The target is tRNA (adenine-N(6)-)-methyltransferase from Vibrio.

Target sequence: MQHQALIERIPQLLEPDGVASFILPKAEGEDFIVLAKQAGLFVGRYCQVQPTTEKPVHRLLFELHLSPCLPVETRLVIREQQGYSEAFCQLTRDFYLKMS

Starting minibinder: DEEEEERREIFALFGGMLAETLRERGVATPERIDELRRLVPALFRRAREARIRPENLALVPIMSRDGRVPGMAAIDLGRSLRILPVDPADLERR

Here is the predicted structure of the unmutated complex.
Amino acid sequence: MQHQALIERIPQLLEPDGVASFILPKAEGEDFIVLAKQAGLFVGRYCQVQPTTEKPVHRLLFELHLSPCLPVETRLVIREQQGYSEAFCQLTRDFYLKMS
Amino acid sequence: DEEEEERREIFALFGGMLAETLRERGVATPERIDELRRLVPALFRRAREARIRPENLALVPIMSRDGRVPGMAAIDLGRSLRILPVDPADLERR
């Protein structure tokens, strides 16, 4: 129910072509997305994040829009055998100074 | 410590997603990237001061059609609903 209150606020916070961006634990993110779709919001980018290739998805990274958009589903693994994955380093290159 | 490393990973992932949105819209100028580098950490620090756990943190960027981000709110999903806006004017004084 607390997610519903936030979902009702999103249209008030966004310009018509703005995005609301989220990073949430998997289960909470899945519940949040269901409620958002029921309220008429649209999922754009949607990324499932795994800590390693051997561990399950533990977080969702996603965007909500006020108008219809093309959903783009991806998956990201944070760490591989040699440390941070190439995908993680590329995504975070402007914010994470020590990528090893 | 492991909690701080996780917070840094969450911050970097979220900032990276926002920067990628700027790039997809063709408006990822150095000035806009530098603005995100100031806004995202400021929101993270505000959320830490408000004791919002990283796993309950939602950031809601207000992005204009030309890719400017005049404001960004931090929301605590674990406390009903709490909006902690970052004042872009304070960040622009730097």

All structures and binding effects here are computed predictions that would need testing at the bench.

Round one makes four substitutions in the binder: Phe11Trp, Ala12Arg, Leu18Asn and Glu55Asp. In the first helix, Phe11 rests against the target's Phe95 and Ala12 against its Thr92 and Tyr96, while Leu18 and the loop residue Glu55 only graze the target. With this set, the binder ends up with far worse predicted binding. No reliable pose emerges, so the cause is uncertain, though larger side chains at positions 11 and 12 may crowd the interface. The starting sequence remains the working design.

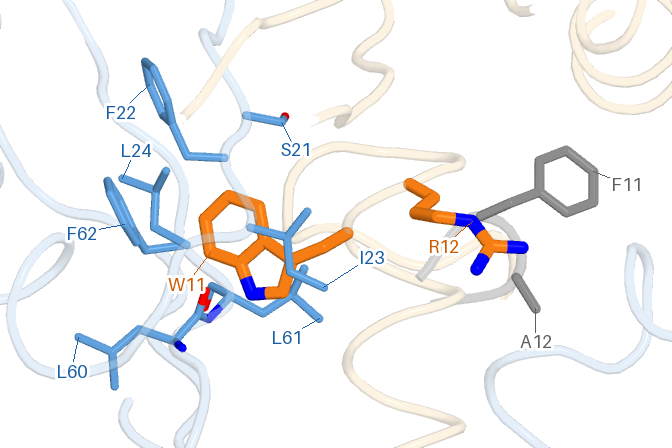
Ala12Arg and Phe11Trp are laid onto the earlier pose, with old side chains gray, new ones orange, and target residues, including Phe22, Ile23 and Leu61, blue. These views use one predicted model apiece and draw its polar contacts as dashes; the text counts only contacts that most of the models share.

Round two combines Arg37Ala, Leu81Phe, Pro85Arg and Glu92Arg. Arg37, in the second helix, forms a salt bridge and a hydrogen bond with the target's Asp94 and touches its Phe95. Leu81, in the third strand, brushes target Ala5 and Leu6, and the other two have no lasting contact. The change helps predicted binding, and all four substitutions enter the working design. Ala37 and Pro41 now meet target Lys98, and Phe81 meets target Gln2. A smaller residue 37 may let the helix settle differently, but no single substitution can take the credit.

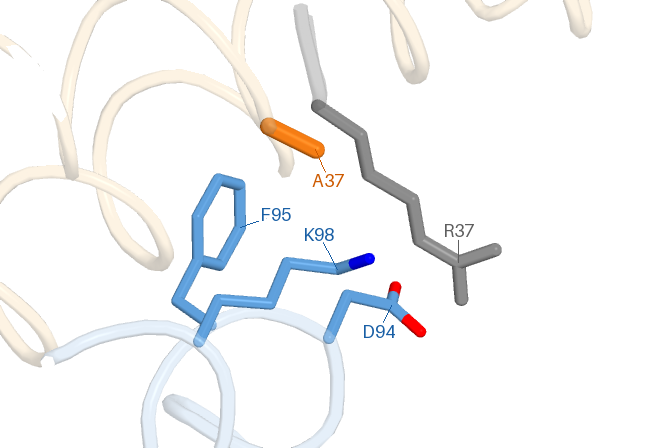
Arg37Ala is shown with target Asp94, Phe95 and Lys98.

Round three tries Val69Ala, at a loop position with no stable target contact. Val69Ala greatly improves predicted binding and is kept. Alanine makes no stable contact either, but the interface shifts elsewhere: binder Leu13, for example, trades target Leu76 for Leu61 and Leu91. The effect may be indirect, and the contacts do not explain its size.

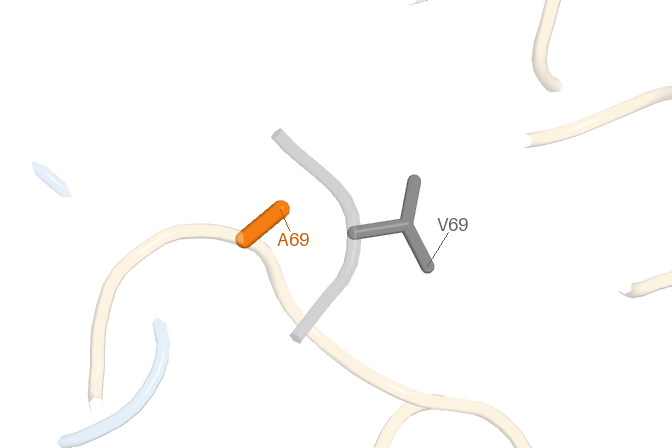
Val69Ala is shown, with no target residue near enough to draw.

Round four pairs Pro61Ala with Ile83Gln. Pro61, in the first strand, lies against target Leu13 and Phe22, and Ile83, in the third, against target Met1. The prediction flags an affinity gain, and both are carried forward. Gln83 loses its contact, while Ala61 forms a backbone-to-backbone hydrogen bond with target Ser21. Proline lacks the amide hydrogen used in strand pairing, so replacing it plausibly helps, although the two substitutions are not tested separately.

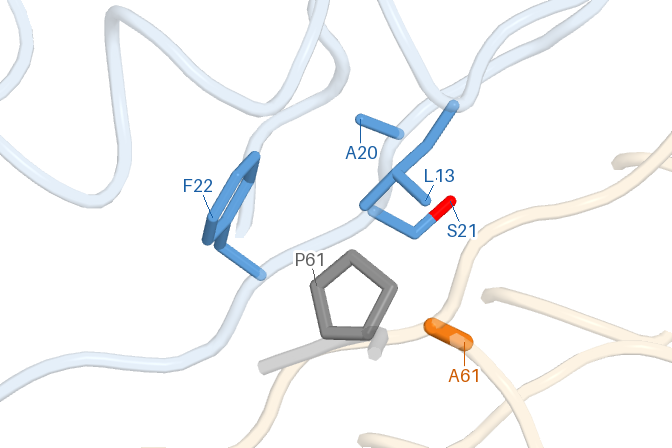
Pro61Ala is shown with target Leu13, Ala20, Ser21 and Phe22.

Round five reverses a charge with Glu9Arg. This first-helix glutamate forms a salt bridge with target Arg79, hydrogen-bonds to its Tyr84 and touches its Phe88. Relative to the working design, the modelled association is essentially unaltered. Arginine keeps both aromatic partners and adds target Ile78, perhaps offsetting the like charge beside Arg79 and the loss of binder Glu5's salt bridge. Glu9 stays.

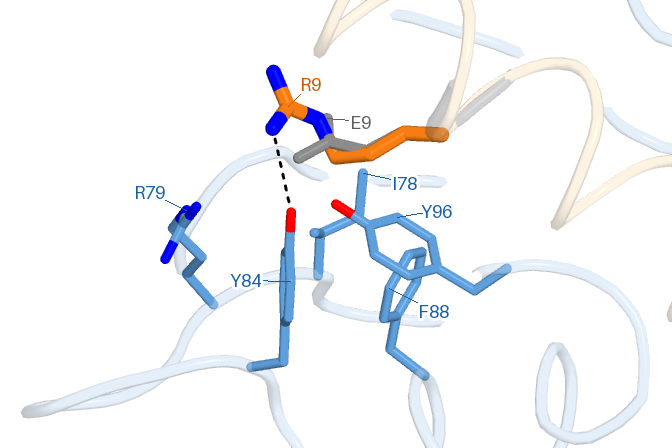
Glu9Arg is shown with target Ile78, Arg79, Tyr84 and Phe88.

Round six tests Met17Ala in the first helix, where methionine touches target Ser21, Phe22, Leu61 and Phe62. The effect on computed binding is neutral, and Met17 stays. Alanine still reaches Leu61 and preserves a backbone hydrogen bond to target Arg45, which may be enough here.

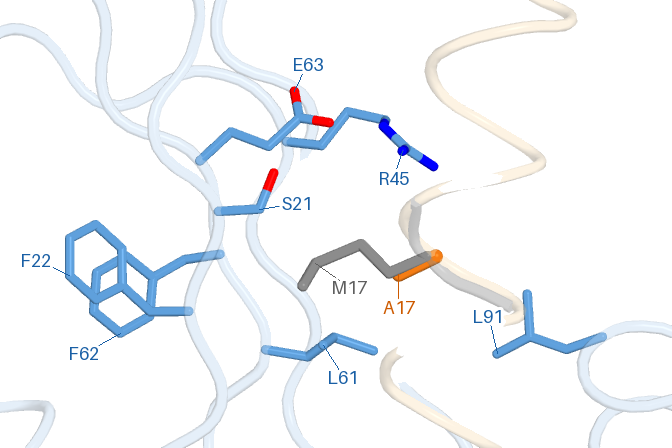
Met17Ala is shown with target Ser21, Phe22, Arg45, Leu61 and Phe62.

Round seven brings Ala58Leu and Asp90Thr. Ala58, in the first strand, sits against target Leu24, and the loop residue Asp90 skims target Leu13. With this pair, the binder is expected to bind about as well as before, so neither is adopted. Leu58 adds target Leu6 and Phe22, while Thr90 has no steady partner. Extra hydrophobic contact, it seems, does not guarantee a gain.

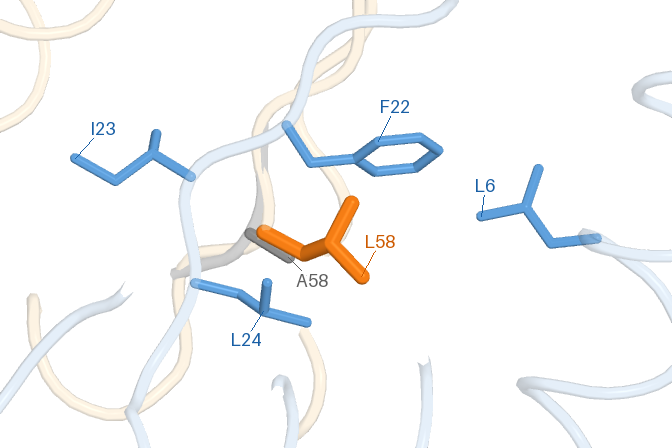
Ala58Leu is shown with target Leu6, Phe22, Ile23 and Leu24.

Round eight makes Glu5Asp in the first helix, where glutamate pairs with target Arg79 and hydrogen-bonds to its Tyr84. The change is neutral for predicted binding and is set aside. The shorter aspartate loses both interactions, suggesting that they contribute little.

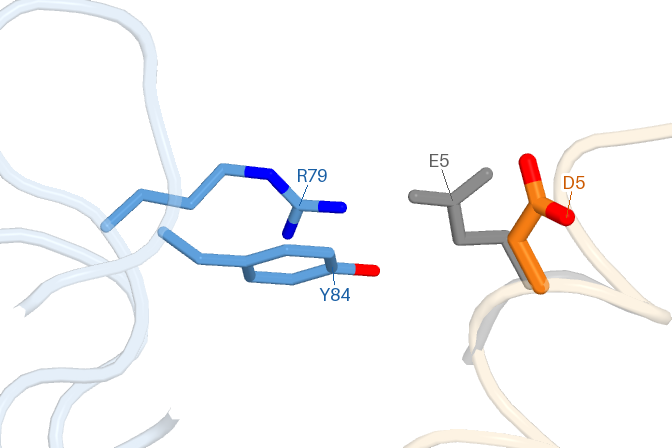
Glu5Asp is shown with target Arg79 and Tyr84.

Round nine combines Val40Ile, Phe44Trp, Arg45Glu and Glu55Leu. In the second helix, Val40 touches target Phe95 and Met99, and Phe44 touches target Met99 and Ser100. Binder Arg45 and Glu55 make only glancing contacts. The set has no appreciable effect on modelled binding and is not kept. Ile40 and Trp44 retain the same partners, so this patch appears to accept larger hydrophobic groups.

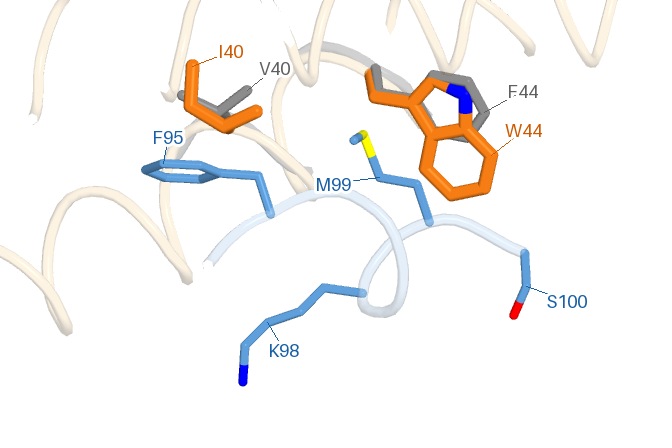
Val40Ile and Phe44Trp are shown with target Phe95, Lys98, Met99 and Ser100.

Round ten tries Arg23Gly, Ala37Ser, Phe44Tyr and Phe81Leu. Arg23, in the first helix, pairs with target Asp94 but also sits near the target's positive Arg93. Ala37 touches target Lys98, Phe44 target Met99 and Ser100, and Phe81 target Gln2. The prediction flags little change in affinity, and the working design stands. Ser37 adds a hydrogen bond to Lys98, Tyr44 keeps its neighbors, and positions 23 and 81 lose theirs. Small gains and losses may cancel.

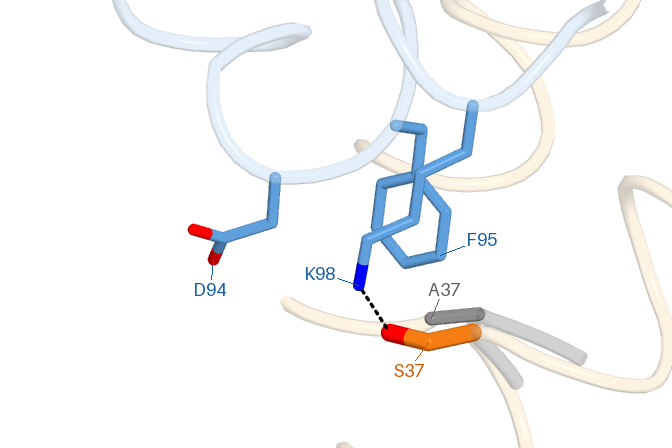
Ala37Ser is shown with target Asp94, Phe95 and Lys98.

Round eleven makes Ile10Val, Pro54Ala, Glu55Gln and Asp90Glu. Ile10, in the first helix, lies against target Ile23 and Arg59. In the loops, Pro54's backbone hydrogen-bonds to that arginine, while Glu55 and Asp90 hardly reach the target. Relative to the working design, the computed association is about the same, and none is retained. Val10 and Ala54 preserve the old contacts, which probably explains the tolerance.

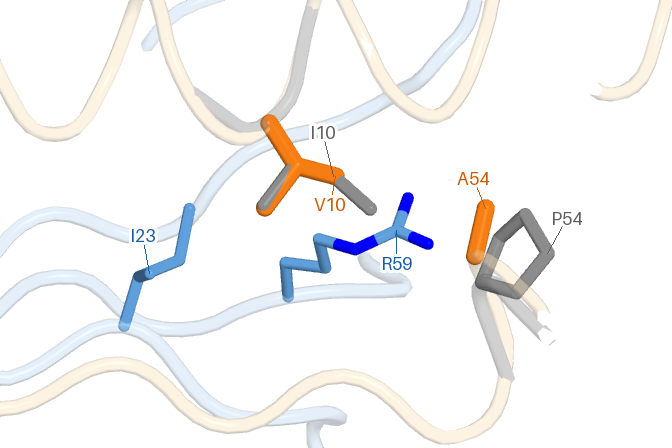
Ile10Val and Pro54Ala are shown with target Ile23 and Arg59.

Round twelve repeats Ile10Val alongside Phe11Asp, Phe14Met and Glu24Gln, all in the first helix. By now Phe11 touches target Met99, while Phe14 covers target Ser21, Phe22 and Ile23, and Glu24 forms a salt bridge with target Arg45. The effect on predicted binding is detrimental, and the set is dropped. Val10 and Met14 keep their partners, but Asp11 loses contact, the salt bridge disappears, and binder Arg8 and Val40 also let go of Met99. Putting a charge beside that hydrophobic residue is a plausible cause, though it is not isolated.

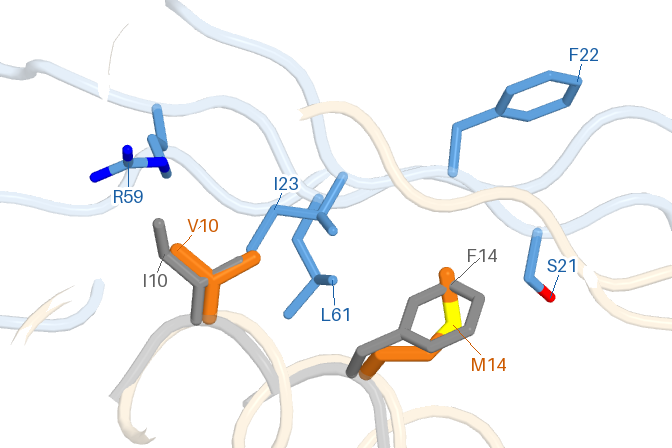
Phe14Met and Ile10Val are shown with target Ser21, Phe22, Ile23 and Arg59.

Round thirteen pairs Val40Gly with Leu59Phe. Val40 rests on target Phe95 and Met99, while Leu59, in the first strand, touches target Ile23 and pairs with its backbone. With these two, the binder ends up with weaker predicted binding, so neither is kept. Phe59 preserves both interactions, whereas Gly40 loses its contacts. Glycine removes hydrophobic surface and tends to destabilize helices, making it the likelier cause, consistent with isoleucine being tolerated here earlier.

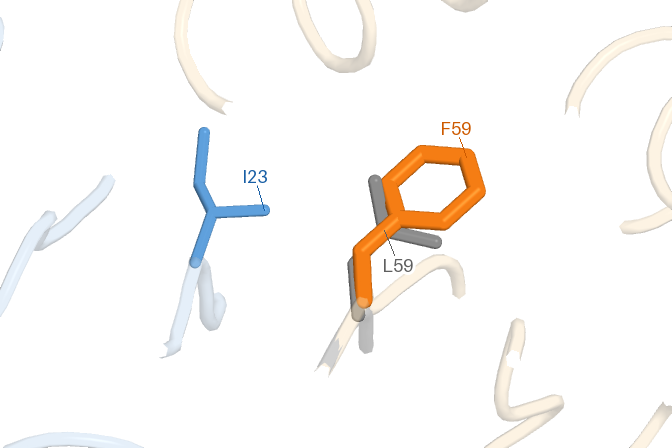
Leu59Phe is shown with target Ile23.

Round fourteen tests Arg92Thr, at a loop position that just brushes target Arg9. The change is neutral for computed binding, and Arg92 stays. Threonine's contact is equally faint, suggesting a peripheral position.

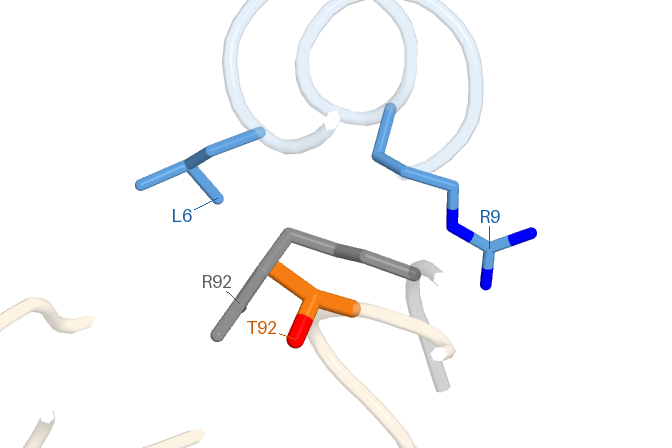
Arg92Thr is shown with target Leu6 and Arg9.

Round fifteen makes Arg94His at the binder's C-terminus, which also grazes target Arg9. Arg94His has essentially no effect on predicted binding and is left out. Histidine has no lasting contact, but there was probably little to lose.

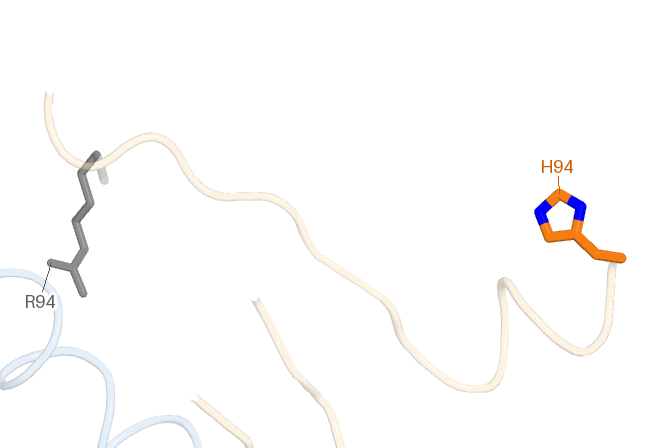
Arg94His is shown with the old binder laid onto the new pose and no target residue near enough to draw.

Round sixteen tries Leu13Gln in the first helix, where leucine nestles among target Ile23, Leu61, Leu76 and Phe88. The prediction flags no clear shift in affinity, and leucine stays. Glutamine keeps Phe88 and gains target Leu91 but gives up the others. The contacts do not explain why a polar residue is tolerated in such hydrophobic surroundings.

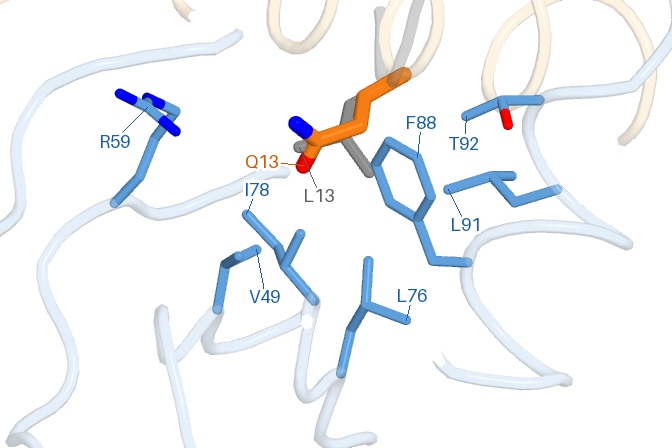
Leu13Gln is shown with target residues including Leu76, Phe88 and Leu91.

The best design overall is the one reached in round four, carrying Arg37Ala, Pro61Ala, Val69Ala, Leu81Phe, Ile83Gln, Pro85Arg and Glu92Arg. It is predicted to bind far better than the start, with a confidently modelled interface.

Final sequence: DEEEEERREIFALFGGMLAETLRERGVATPERIDELARLVPALFRRAREARIRPENLALVAIMSRDGRAPGMAAIDLGRSFRQLRVDPADLRRR

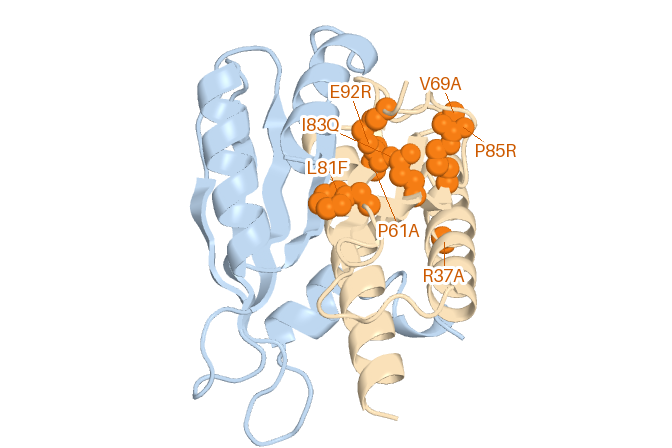
The final complex is shown with the target pale blue, the binder pale orange and side chains that differ from the start as orange spheres.

For this target, the predictions favor a binder that combines strand pairing with hydrophobic helix faces. The backbones of binder residues 59, 61 and 63 pair with target Ile23, Ser21 and Val19, so proline is probably best avoided there. Binder positions 10, 13, 14 and 17 cover the surface around target Ile23 and Leu61 with nonpolar side chains, although Gln13 and Ala17 are each tolerated. Positions 11, 40 and 44 meet target Met99 and appear to suit hydrophobic residues, while an acid at 24 complements target Arg45.

The predictions also favor alanine over valine at binder position 69, despite its lack of direct contact, and are consistent with small residues at 12 and 37. The salt bridges to target Arg79 and the binder's tail look forgiving. Treat a charge or extra bulk at 11 and 12, or glycine at 40, with caution: these appear only in combinations predicted to bind worse, though none is tested alone.